Designing a minibinder against a YhcG N-terminal domain-containing protein from Bacteroidales

Target sequence: MKTALSINQPFKDWVNHLKQDIRSAQIKAAVRVNSELLHLYWQLGAEIIERQKEMTWGSGFLEELSRELMAEFPDMKGFSYRNIRSIKQWYLFYNEPYTIWQQVVSKLGEEKFFSIPWGHHLYIISQCKEVNLFGERQLNNKTGNIYGR

Starting binder sequence: MSKTEKVILKMEKIEGAFIDKGKLSDEQIKEIKDDFAESKRIVRKAGEESDDDDDDDDDDDDDKFLKFLLFELLKALIVLYVIAFQ

Backbone model:
Amino acid sequence: MKTALSINQPFKDWVNHLKQDIRSAQIKAAVRVNSELLHLYWQLGAEIIERQKEMTWGSGFLEELSRELMAEFPDMKGFSYRNIRSIKQWYLFYNEPYTIWQQVVSKLGEEKFFSIPWGHHLYIISQCKEVNLFGERQLNNKTGNIYGR
Amino acid sequence: MSKTEKVILKMEKIEGAFIDKGKLSDEQIKEIKDDFAESKRIVRKAGEESDDDDDDDDDDDDDKFLKFLLFELLKALIVLYVIAFQ
Repeated sequence: MKTALSINQPFKDWVNHLKQDIRSAQIKAAVRVNSELLHLYWQLGAEIIERQKEMTWGSGFLEELSRELMAEFPDMKGFSYRNIRSIKQWYLFYNEPYTIWQQVVSKLGEEKFFSIPWGHHLYIISQCKEVNLFGERQLNNKTGNIYGR
Repeated sequence: MSKTEKVILKMEKIEGAFIDKGKLSDEQIKEIKDDFAESKRIVRKAGEESDDDDDDDDDDDDDKFLKFLLFELLKALIVLYVIAFQ
């Protein structure tokens, strides 16, 4: 590389390192934002399940929740009715009926789990559900018992 | 098809589809292939050990084995996405 910009090679080197630092900071910030959002989703999913076990709210509960959250936070994309249902199903997958959360966290760690973007979480559990359904058919054929199949 | 074989086929299908998208560098592809190969090795070894111990009709043991297979698939997918989003 040549030219007048090259006459200040220490400046160009510093700028290149600065660009790398800025990109790293942007990535760290994005990971942090993603992790905080997914922790909120996890808490929300848990609270939805707890409230539904108490059976105090009708079938329109999630739709009304969505409306309230979108009205308060109109610039946030995560509170559509469809996505709130996905949040509920995501939490359920790890906590009921399969109860695999402790195994996942102890072997993978929370940091890695919550670093994955939301859309990828939905894809991952969909692939695992396919395997689980195949296994349940095999269990049913072996025992004939609904729970111990 | 055994639960072990189903998990391995799922891993191979996902690995192939992800690599075929053409967004990854050759180094990233190698890392993904190496990680999936290790995950498949672990799953195959567990399947061999389970075959040796599969004389009992204990549903609790079958449930534990299914959860182990799901965990290995889940780990492989998590590592794949971590590599892709580096």

All structures here are computed, and every change in binding is a prediction rather than a measurement.

1. Q: What does M1->E do in the loop at the binder's start? A: The variant is a poorer predicted binder than the starting design. Methionine only grazes target Q138, yet with glutamate the complex cannot be placed reliably. So faint a contact does not explain the loss.

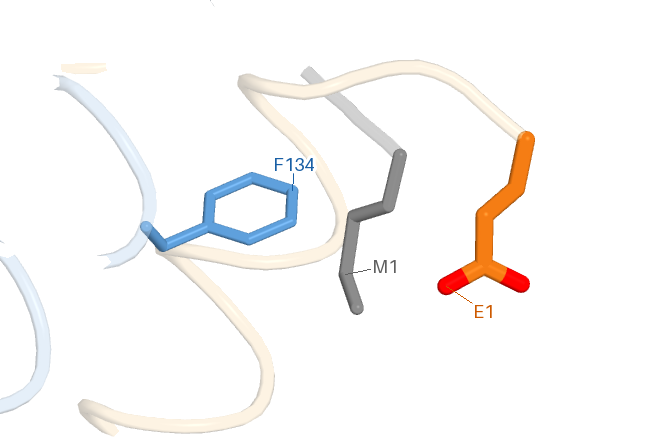
M1->E overlaid on the earlier pose near target F134, with the old side chain gray, the new one orange and target residues blue. The close-ups each come from a single predicted structure, whose polar contacts are dashed; the text follows the consensus of the predictions, so the two can differ.

2. Q: How does I78->L fare in binder helix 3? A: Predicted affinity increases greatly, and this becomes the running best. Isoleucine touches target L108 and I116. Leucine keeps these and adds V104 and F113, while binder V82 gains contact with target L108. Leucine branches farther from the backbone, which probably fits this hydrophobic pocket better.

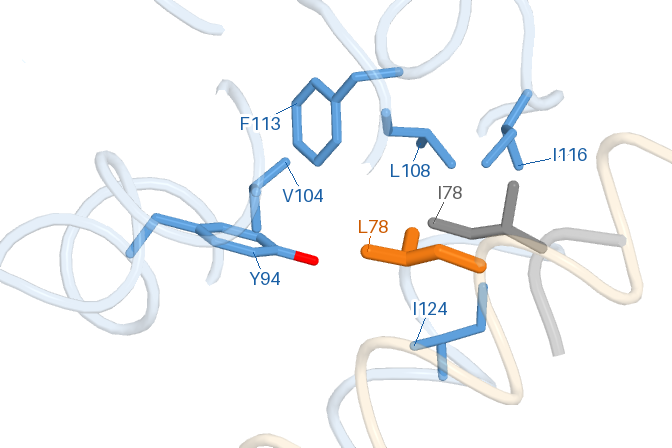
I78->L among target V104, L108, F113 and I116.

3. Q: What about L73->H, also in helix 3? A: It is predicted to bind far more weakly than the running best. Leucine rests against target C128, whereas histidine leaves the binding mode uncertain. A rigid, polar ring probably suits this nonpolar spot poorly.

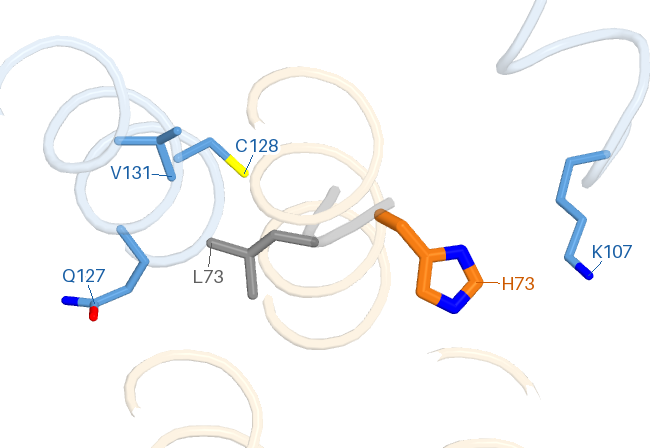
L73->H overlaid on the earlier pose near target Q127, C128 and V131.

4. Q: What follows from K10->Q in binder helix 1? A: Predicted affinity decreases sharply. Lysine forms a hydrogen bond with target Q127 and a salt bridge with E130. Glutamine keeps the hydrogen bond and touches target V131, but has no charge to pair with E130. The missing salt bridge is the likely cost.

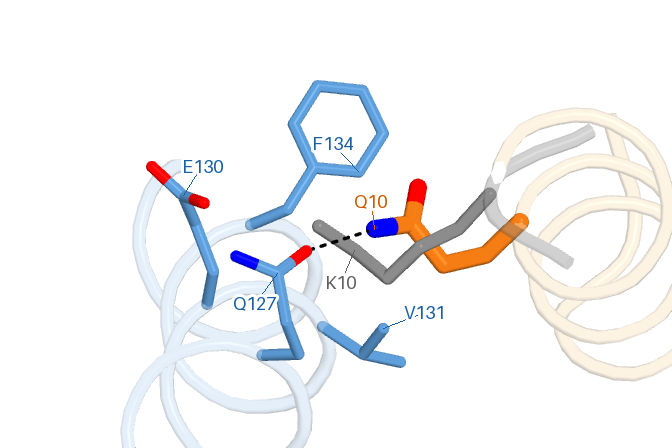
K10->Q beside target Q127, E130 and V131.

5. Q: How does V7->T/L70->R, in helices 1 and 3, compare? A: It scores far below the running best. Binder V7 touches target V131 and F134, and binder L70 meets target F93, C128 and V131. The variant has no dependable pose. Both edits bring polar groups to a largely nonpolar surface, but their effects cannot be separated.

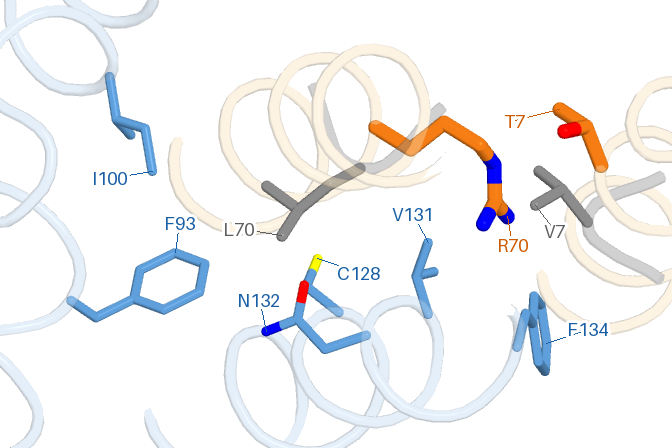
V7->T/L70->R overlaid on the earlier pose near target F93, C128, V131 and F134.

6. Q: What happens with L78->T? A: The variant is a much poorer predicted binder. Leucine fills the pocket of target V104, L108, F113 and I116, and with threonine no reliable complex emerges. Being shorter and bearing a hydroxyl, threonine probably leaves this greasy pocket underfilled.

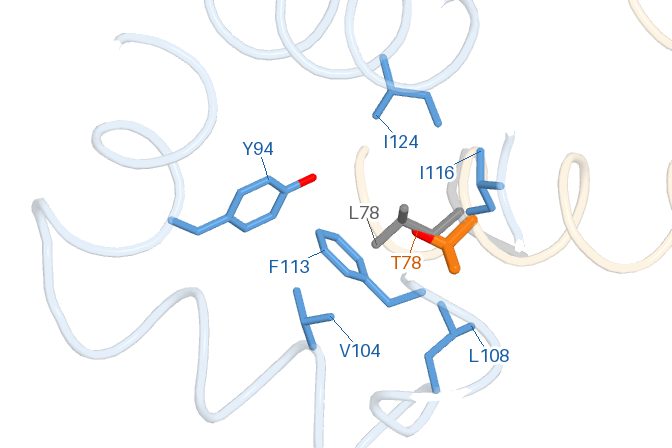
L78->T overlaid on the earlier pose among target V104, L108, F113 and I116.

7. Q: And with L78->R? A: Predicted affinity decreases greatly. Leucine's snug pocket contacts give way to an uncertain placement. Arginine has ample length, but burying its charge among hydrophobic target side chains is likely to be costly.

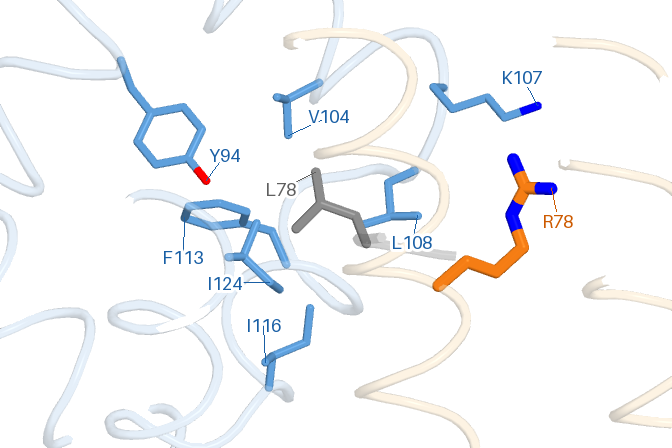
L78->R overlaid on the earlier pose near target V104, K107, L108 and F113.

8. Q: What does F85->Q do near the end of helix 3? A: It is predicted to bind much more weakly. Phenylalanine lies against target H120, and with glutamine the pose is in doubt. The broad aromatic ring may cover this edge of the site in a way a flexible amide cannot.

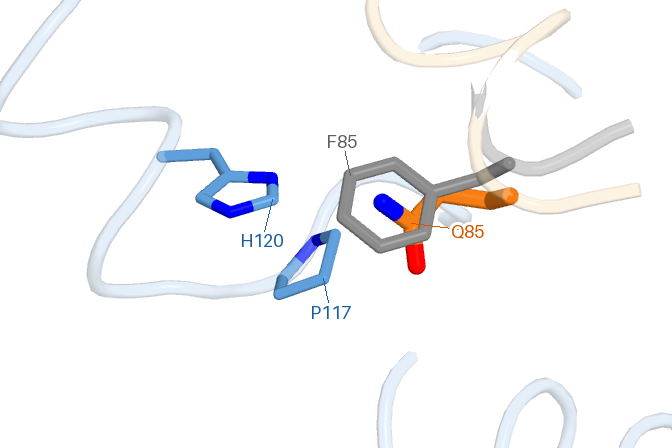
F85->Q beside target P117 and H120.

9. Q: How does L66->F/L78->I, both in helix 3, fare? A: It scores far below the running best. At binder position 66, phenylalanine keeps target V131 and N132 but loses G135. At 78, isoleucine touches target L108 and I124, giving up V104, F113 and I116, and binder V82 leaves target L108. Undoing the edit of variant 2 could account for the drop, so phenylalanine's own effect is unknown.

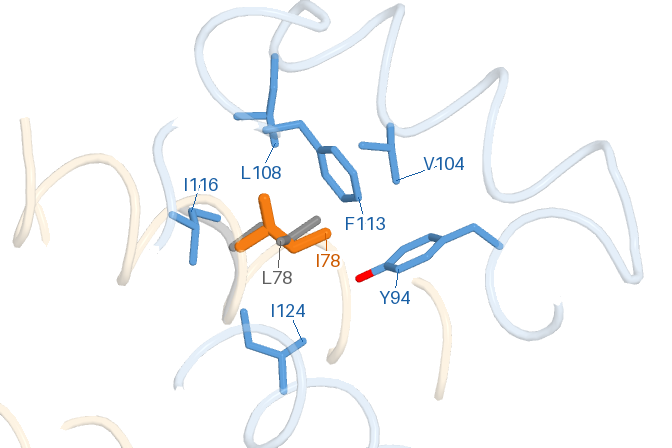
L78->I among target V104, L108, F113, I116 and I124.

10. Q: What comes of L70->Q/L73->I? A: This is a far poorer predicted binder. Glutamine at 70 keeps target C128 but loses F93 and V131, while isoleucine at 73 only brushes C128, which leucine covered. Binder K10 gains a hydrogen bond to the backbone of target Q127. Thinner nonpolar contact probably outweighs that gain, though neither edit is tested alone.

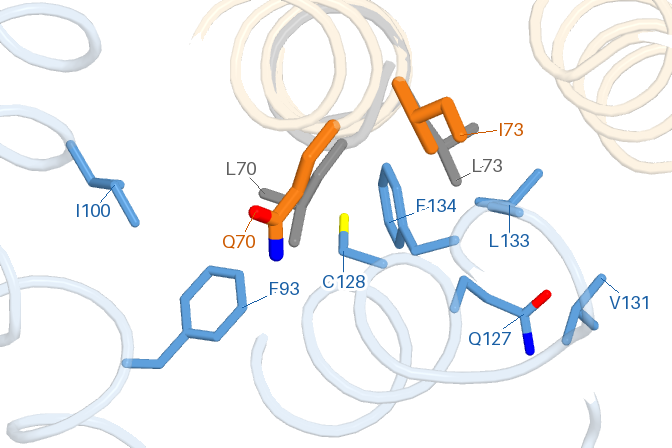
L70->Q/L73->I near target F93, Q127, C128 and V131.

11. Q: What does K3->L do early in helix 1? A: Predicted affinity increases, and the edit joins leucine 78 in the running best. Lysine touches target F134, and leucine covers G135 as well, plausibly because a nonpolar side chain sits well against a ring and an exposed glycine. Elsewhere, the backbone of binder M1 hydrogen-bonds to target Q138 and binder D62 meets target L139. Target Q127 gains close contact with binder K10 but loses binder L77.

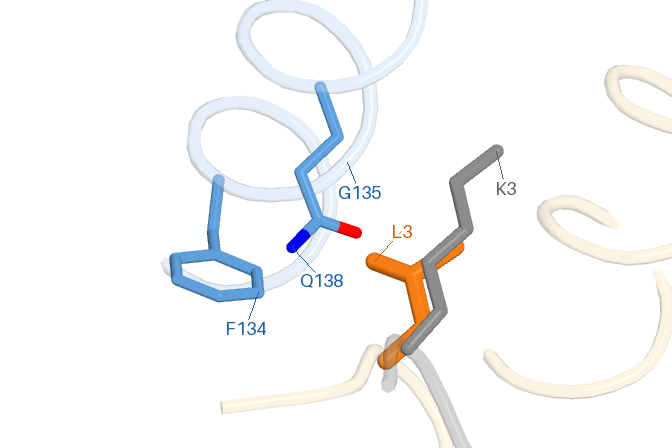
K3->L beside target F134, G135 and Q138.

12. Q: How does L70->K compare? A: Predicted affinity is about unchanged, and leucine stays. Leucine here touches target V131 and N132, whereas lysine touches C128 and V131, perhaps through its hydrocarbon stem. Binder V7 and K10 gain contacts, while M1, D62 and L73 lose some. Position 70 can therefore accept a charge, a reason not to blame polarity there alone for variants 5 and 10.

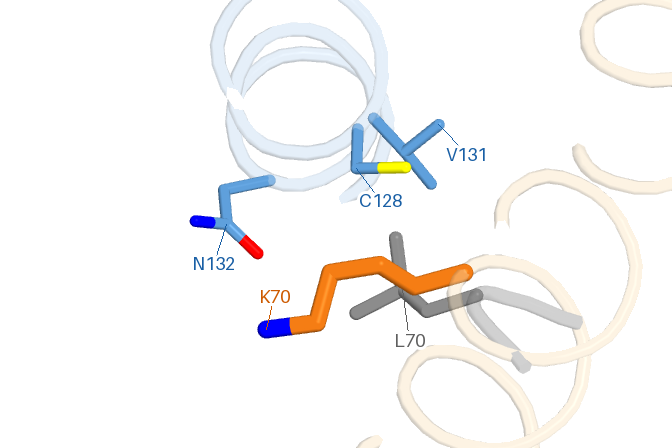
L70->K beside target C128, V131 and N132.

13. Q: What about K10->P/D59->M, in helices 1 and 3? A: The variant is predicted to bind far more weakly. Binder K10 engages target Q127 and E130, while binder D59 hardly reaches target T143. After the edits, the placement is unreliable. Proline removes the charge and tends to disrupt helices, making it the likelier cause, although it is not isolated.

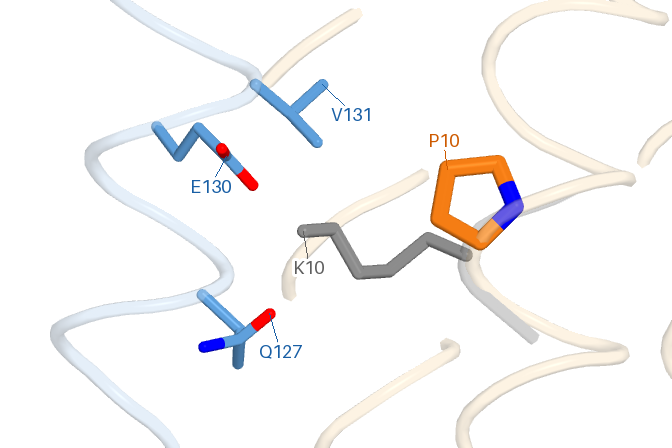
K10->P overlaid on the earlier pose near target Q127, E130 and V131.

14. Q: What follows from L66->E? A: Predicted affinity decreases steeply. Leucine lies over target G135, but glutamate makes no lasting contact. Binder M1, L3 and D62 also lose their contacts with target Q138, F134 and L139, respectively, although binder L77 regains target Q127. A carboxylate probably covers the glycine poorly and may be repelled by target E136.

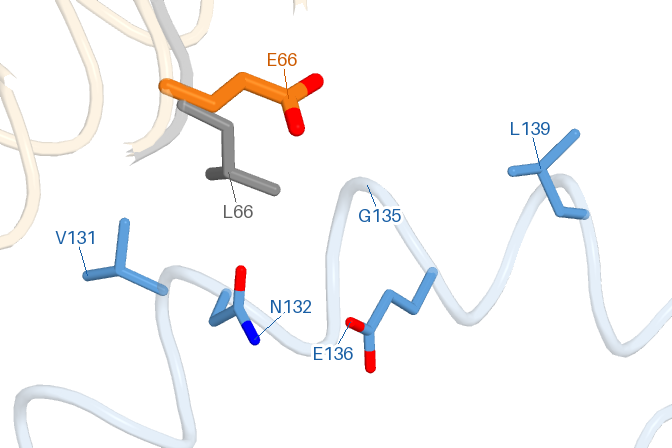
L66->E near target N132, G135, E136 and L139.

15. Q: How does M1->F fare? A: It scores about level with the running best, and methionine stays. Both residues hydrogen-bond to target Q138 through the backbone, which may explain why this side-chain swap matters little.

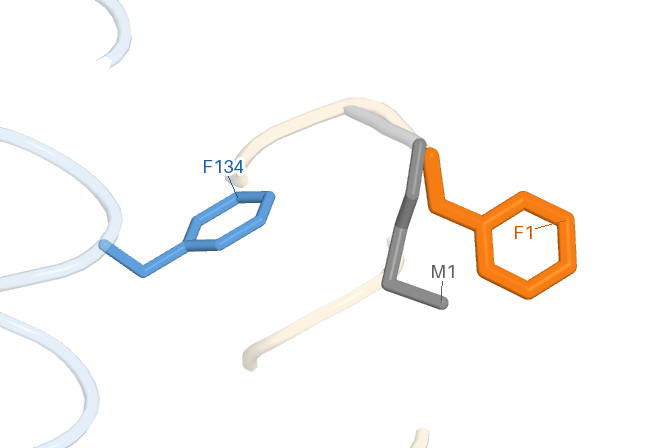
M1->F near target F134.

16. Q: What happens with L78->Q? A: It is a much poorer predicted binder. Leucine's contacts with target V104, L108, F113 and I116 are replaced by an unresolved pose. Glutamine is close to leucine in size, suggesting that the pocket needs nonpolar character as well as bulk.

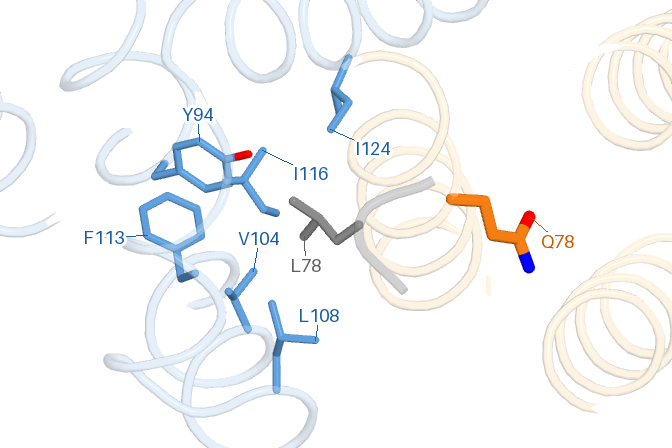
L78->Q overlaid on the earlier pose among target V104, L108, F113 and I116.

17. Q: What does F71->M/Y81->T do in helix 3? A: The variant is predicted to bind more tightly, and both edits enter the running best. Methionine keeps phenylalanine's contact with target Q103 and adds I100. Threonine retains tyrosine's contacts with target I116 and H120 but loses I124, and binder F18 now reaches target H120. Methionine's flexibility or the room freed at 81 may help, but neither edit can be credited alone.

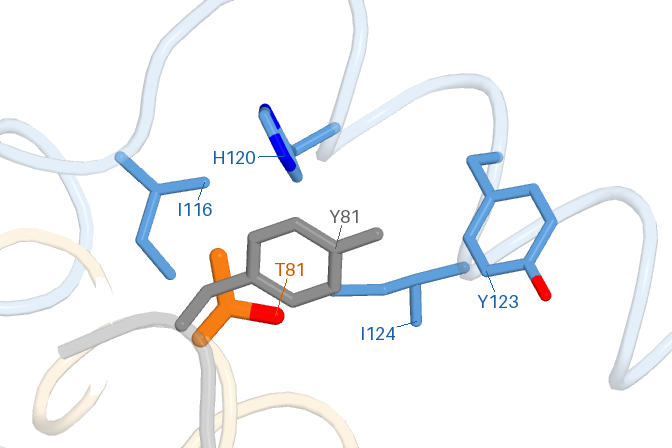
Y81->T near target I116, H120, Y123 and I124.

18. Q: What comes of T81->N? A: It scores far below the running best. Threonine touches target I116 and H120, while asparagine holds no consistent contact. The binder shifts, and its V82 loses target L108. Asparagine offers neither threonine's methyl group nor tyrosine's ring, so some nonpolar surface seems necessary here.

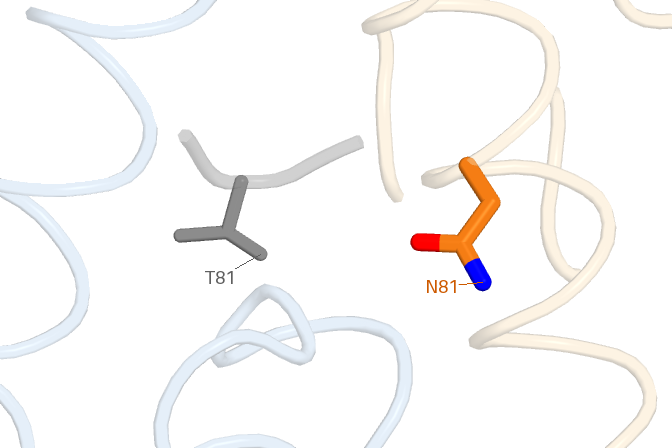
T81->N with the old binder overlaid on the new pose, and no target residue near enough to draw.

The best design overall is variant 17, carrying K3->L/F71->M/I78->L/Y81->T. It is a far better predicted binder than the start, and its interface is modelled with confidence.

Final binder sequence: MSLTEKVILKMEKIEGAFIDKGKLSDEQIKEIKDDFAESKRIVRKAGEESDDDDDDDDDDDDDKFLKFLLMELLKALLVLTVIAFQ

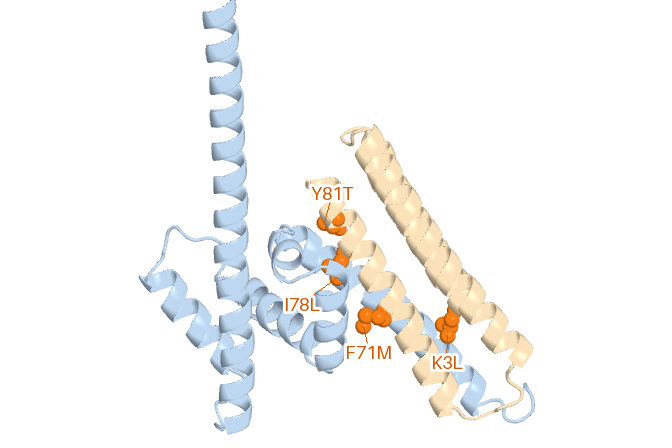
The final complex, with the target pale blue, the binder pale orange and side chains that differ from the start as orange spheres.

The predictions favor a largely nonpolar face on binder helix 3, anchored by leucine at 78 against target V104, F113 and I124. They also favor leucine at 73 against target C128, leucine at 66 over target G135, and phenylalanine at 85 near target P117 and H120. Methionine at 71 and threonine at 81 are favored as a pair. On helix 1, the preference is for lysine at 10, engaging target Q127 and E130, and leucine at 3, covering target F134 and G135. Position 70 tolerates lysine, and position 1 phenylalanine.

The predictions argue against polar or charged side chains at binder position 78, and even against isoleucine there. They likewise disfavor histidine at 73, glutamate at 1 or 66, asparagine at 81, glutamine at 85, and loss of the positive charge at 10.